Student: The target is the [ribosomal protein bS18]-alanine N-acetyltransferase from Turicibacter: MMIRKMKESDISVLNQIHEELFHQSFNFVDYAAEKMFHYGIVLEDKGEILGYLVGQLVFEMGDLFYIAVNPTKRGNGYGLKLMDKFISDAKCLLAETISLEVRVSNQPAISLYEKCGFLRASVRKNYYSDGEDALLMVYYFNT

The starting design is an antibody Fv: VH: QVQLVQSGAEVKKPGASVKVSCKAFGYSFTFHFIHWVRQAPGQGLEWVGWILPYNGITNYAQKFQGRVTMTRDTSISTAYMELSRLRSDDTAVYYCARLSDDQLGSGIWGQGTMVTVSS VL: DIQMTQSPSSVSASVGDRVTIACRASESLKYGANWYQQRPGKAPQLLIYASSKLQSGVPSRFSGSGSGTDFTLTINSLQPEDFATYYCQQLRSRSGTFGGGTKLEIK

How does it sit on the target?

Tutor: The predictions give it no settled position. Every structure and every verdict on binding here is computed, not measured. H: and L: mark the binder's heavy and light chains, and residues without a prefix are the target's. Numbering runs sequentially along each chain.

Student: After H:Q103E, in CDR-H3, does the binder hold the target more or less avidly?

Tutor: H:Gln103 has no contacts we can trust, given the uncertain pose. Less avidly, the prediction suggests, so the starting design stays. The glutamate version has no reliable placement either, so contacts cannot explain the loss.

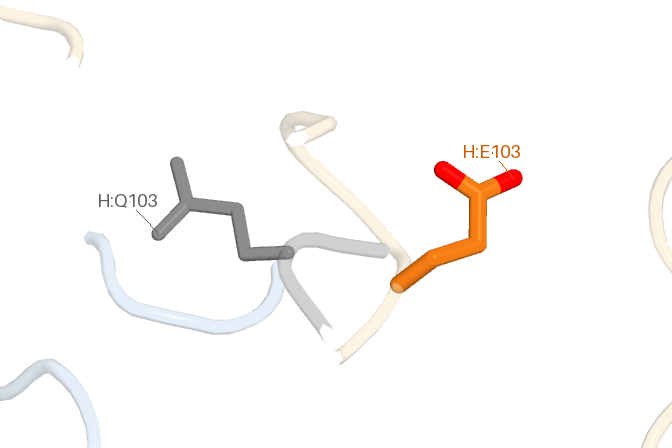
H:Q103E with the old binder laid onto the new pose, the old side chain gray and the new one orange; target residues, blue in close-ups, are too distant to appear. Here and below, any dashes link polar atoms that lie close in one sampled model; the discussion ignores those that don't recur across predictions.

Student: How does L:R92S, in CDR-L3, stack up against the starting design?

Tutor: L:Arg92 likewise has no dependable partners. The variant comes out ahead on predicted binding and becomes the best design so far. There is now a defined pose, in which L:Ser92 just grazes Phe59 and Glu60. Since serine contributes so little contact, the gain probably comes from removing a bulky side chain that gets in the way.

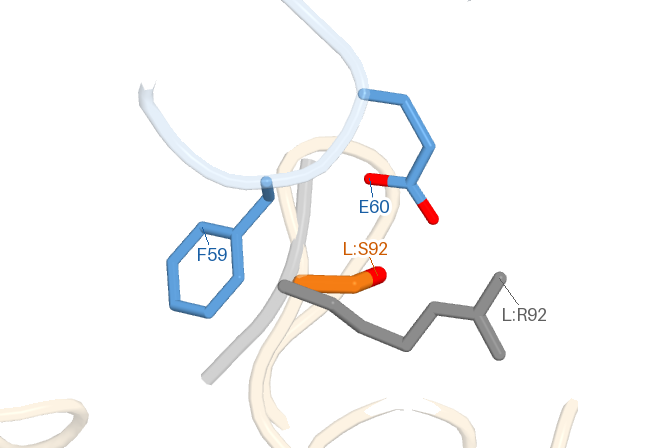
L:R92S beside target Phe59 and Glu60.

Student: Can H:L52F, in CDR-H2, out-bind that design?

Tutor: H:Leu52 only brushes Gln56 and Asp63. Yes, the variant is predicted to bind better, and it is kept. H:Phe52 rests against Gln56, Asp63 and Phe65. The larger ring seems to fill space that leucine leaves open, enough to outweigh a lost hydrogen bond from H:Tyr54 to the Phe65 backbone.

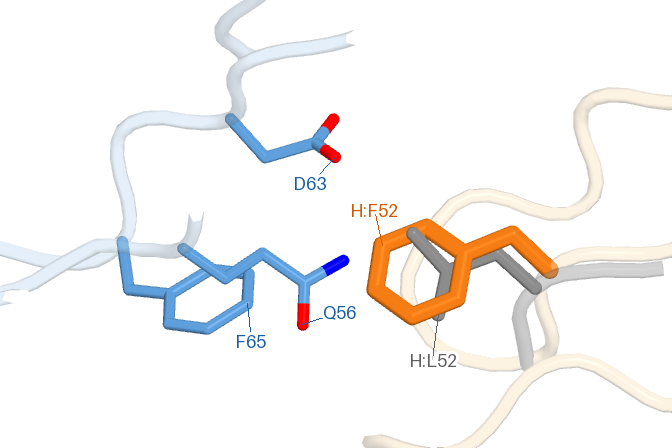
H:L52F with target Gln56, Asp63 and Phe65.

Student: Is H:N55Q, in the same loop, a gain-of-affinity substitution?

Tutor: H:Asn55 lies against Glu101 and hydrogen-bonds to it, while its backbone bonds to Arg124. No, predicted affinity falls, so asparagine stays. Glutamine keeps the packing and the backbone bond, but its side chain bonds to Asp63 instead. The extra methylene probably carries the amide past its better partner.

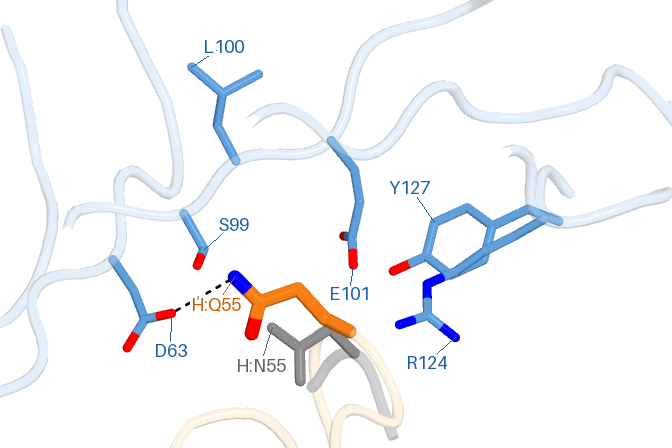
H:N55Q among target residues including Asp63, Glu101 and Arg124.

Student: Should H:F33L, in CDR-H1, be carried forward?

Tutor: H:Phe33 sits against Val58 and Met61. No; the substitution seems to undermine modelled binding. Leucine loses Met61 and scarcely reaches Val58. Both side chains are hydrophobic, so this patch apparently needs the ring's reach and breadth as well.

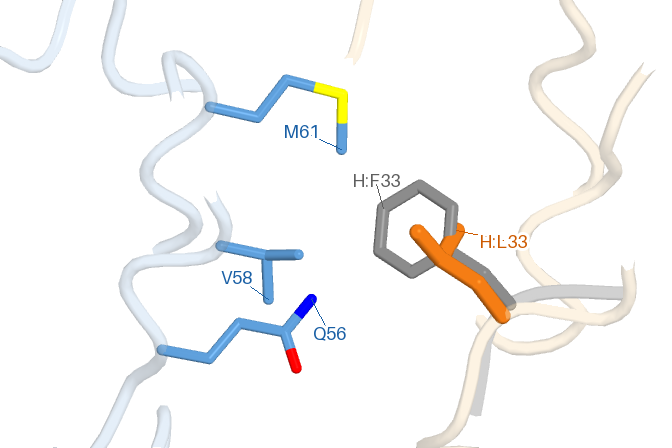
H:F33L with target Gln56, Val58 and Met61.

Student: Following H:I57R, in CDR-H2, how does the binder compare with the best design so far?

Tutor: H:Ile57 leans on Leu136. The variant is predicted to bind better and takes the lead. Arginine gives up that hydrophobic contact for a salt bridge with Asp63 and a hydrogen bond to Ser99. A long, positive side chain likely suits this spot because it reaches polar groups that isoleucine cannot engage.

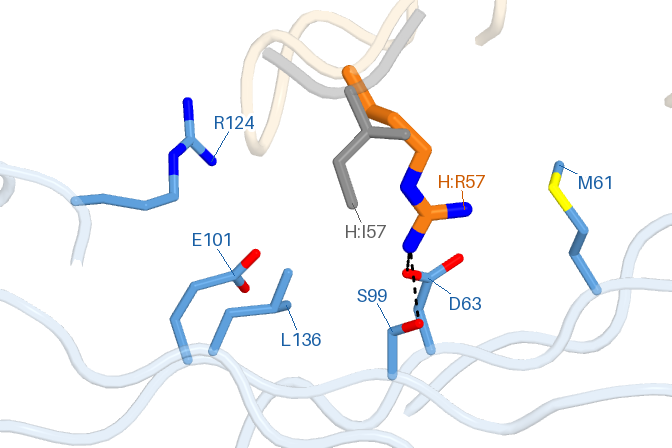
H:I57R among target residues including Asp63, Ser99 and Leu136.

Student: With L:R94H, in CDR-L3, is binding more or less avid?

Tutor: L:Arg94 forms a salt bridge with Glu96. More avid, by the prediction, so histidine is adopted. It hydrogen-bonds to Glu96 and also nestles against Glu60, while H:Phe52 regains packing on Asp63 that had lapsed. A compact ring that engages both glutamates may fit better than a flexible chain paired with one.

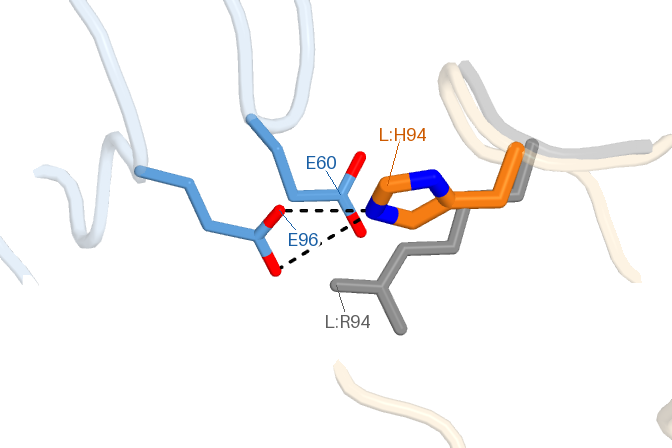
L:R94H with target Glu60 and Glu96.

Student: How does L:H94N, at that same position, stack up?

Tutor: It replaces the histidine that engages Glu60 and Glu96. Predicted binding falls far behind, and histidine stays. Asparagine makes no lasting contact with the target. Arginine and histidine both reach Glu96, so asparagine is probably too short, even though it can donate hydrogen bonds.

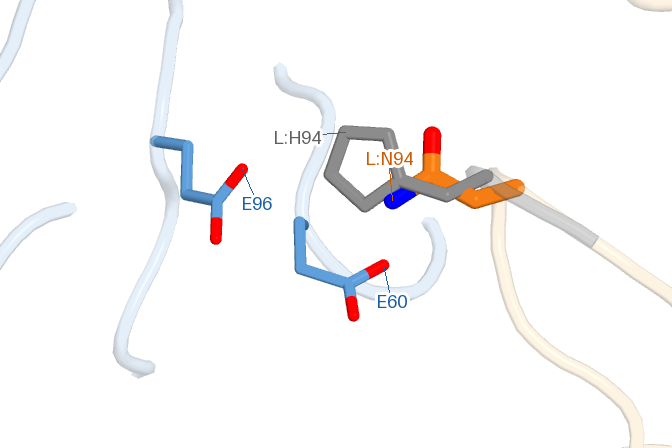
L:H94N with target Glu60 and Glu96.

Student: Can H:D101L, in CDR-H3, out-bind the best design so far?

Tutor: H:Asp101 makes a salt bridge with Lys35 but also lies near the like-charged Asp30. No, this round is roughly a tie in predicted binding, and aspartate remains. Leucine settles against Phe37, His38 and Val58, while H:Leu99 loses its contact with Phe37. The new packing and relief from repulsion plausibly offset the lost interactions.

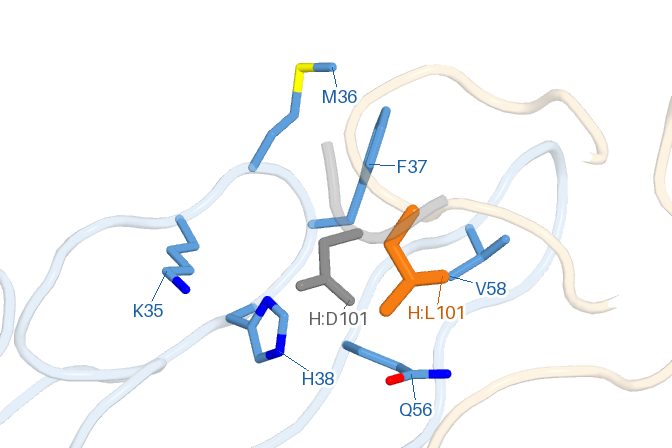
H:D101L among target residues including Lys35, Phe37, His38 and Val58.

Student: Does H:G56R, in CDR-H2, bring a gain in affinity?

Tutor: H:Gly56 makes only glancing contact with Arg124. No, computed affinity drops, and glycine is retained. The new arginine lies against Tyr127 but puts its positive charge near Arg124, and the salt bridge between H:Asp101 and Lys35 disappears. Repulsion is a likely cause, and losing glycine's backbone freedom may add to it.

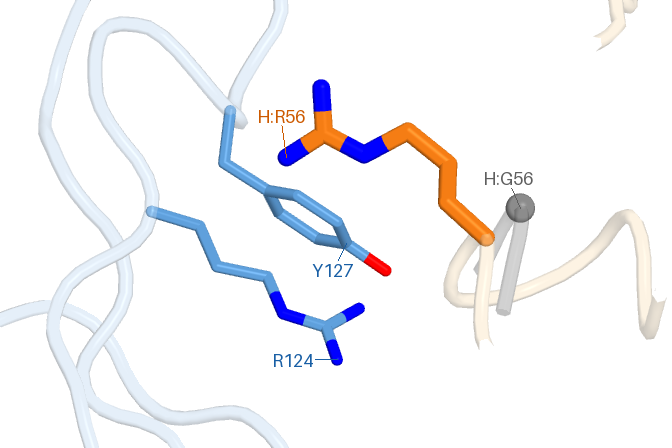
H:G56R with target Arg124 and Tyr127.

Student: Does H:S106L, in CDR-H3, belong in the design?

Tutor: H:Ser106 has no persistent contact with the target. Yes; the substitution appears to boost predicted binding, so it is kept. Leucine has no persistent contact either. Elsewhere, H:Asp102 gains a hydrogen bond to the Met36 backbone, and H:Asp101 loses both its Lys35 salt bridge and its closeness to Asp30. The loop may be settling differently, but no direct contact explains the gain.

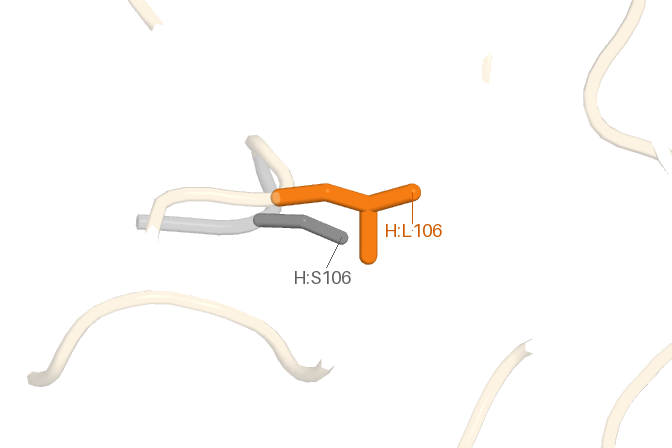
H:S106L, with no target residue near enough to be drawn.

Student: Following H:F31Y, in CDR-H1, how does binding compare?

Tutor: H:Phe31 is tucked against Phe26 and Phe65. The variant is expected to bind comparably, so phenylalanine stays. Tyrosine keeps the same partners, which suggests that the ring does the work and the hydroxyl adds little.

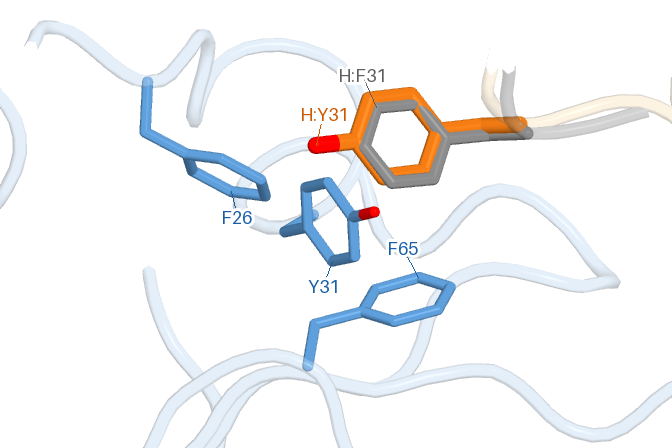
H:F31Y with target Phe26, Tyr31 and Phe65.

Student: After L:K30R, in CDR-L1, is the target held more or less avidly?

Tutor: L:Lys30 has a salt bridge with Glu96. Apparently neither; modelled binding looks about the same, and lysine remains. Arginine leaves Glu96 to rest on Leu94 and hydrogen-bond to its backbone, seemingly an even trade.

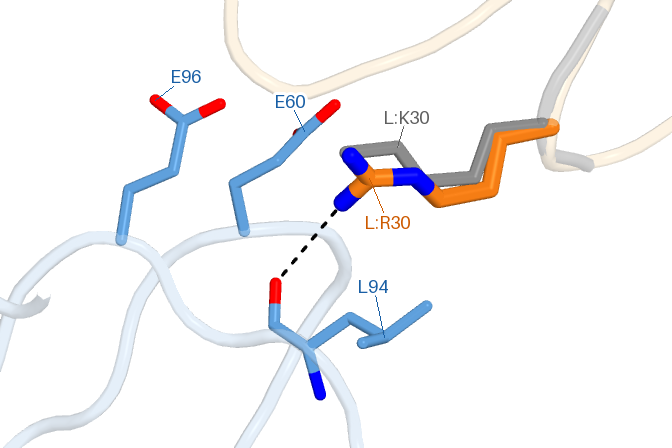
L:K30R with target Glu60, Leu94 and Glu96.

Student: Where does L:S92H stand against the best design so far?

Tutor: L:Ser92 only skims Phe59 and Glu60. The variant is far behind on predicted binding, so serine stays. Histidine presses against Glu60 and hydrogen-bonds to it, but L:His94 loses its own packing there. Both arginine and histidine fare worse than serine at this position, so a larger residue probably crowds the loop, even when it makes contacts of its own.

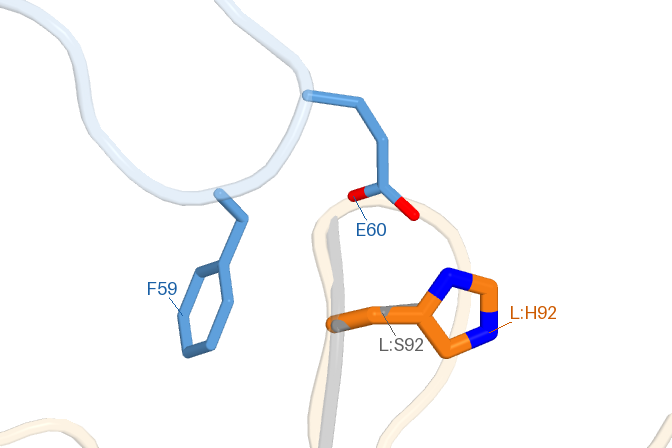
L:S92H beside target Phe59 and Glu60.

Student: Which design ranks best overall?

Tutor: The one carrying H:L52F/I57R/S106L and L:R92S/R94H. It is predicted to bind far better than the start, with a confidently modelled interface.

Its sequence is: VH: QVQLVQSGAEVKKPGASVKVSCKAFGYSFTFHFIHWVRQAPGQGLEWVGWIFPYNGRTNYAQKFQGRVTMTRDTSISTAYMELSRLRSDDTAVYYCARLSDDQLGLGIWGQGTMVTVSS VL: DIQMTQSPSSVSASVGDRVTIACRASESLKYGANWYQQRPGKAPQLLIYASSKLQSGVPSRFSGSGSGTDFTLTINSLQPEDFATYYCQQLSSHSGTFGGGTKLEIK

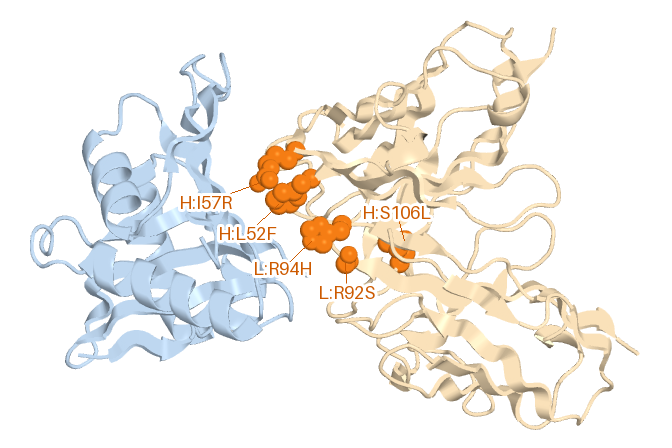
The whole final complex, with the target pale blue, the binder pale orange and the side chains that differ from the start as orange spheres.

Student: So what does this target want from a binder?

Tutor: The predictions favor aromatic rings over its strands and a neighboring loop: H:Phe31 on Phe26 and Phe65, H:Phe33 on Val58 and Met61, and H:Phe52 on Gln56, Asp63 and Phe65. Tyrosine serves about equally at H:31. H:Trp50 and H:Tyr54 extend that surface, while H:Leu99, H:Leu104, L:Tyr31 and L:Leu91 gather around Phe59, though no substitution tests these.

Around that core, they favor polar side chains of suitable length: H:Asn55 for Glu101, L:His94 for Glu60 and Glu96, and lysine or arginine at L:30. Arginine is preferred at H:57, where the final model retains the Ser99 hydrogen bond but not the Asp63 salt bridge. They also favor a small residue at L:92 and leucine at H:106, which presumably acts indirectly.

They disfavor trading the rings at H:33 or H:52 for leucine, lengthening H:55, shortening L:94 to asparagine, adding bulk at L:92, and placing arginine at H:56 beside the target's Arg124.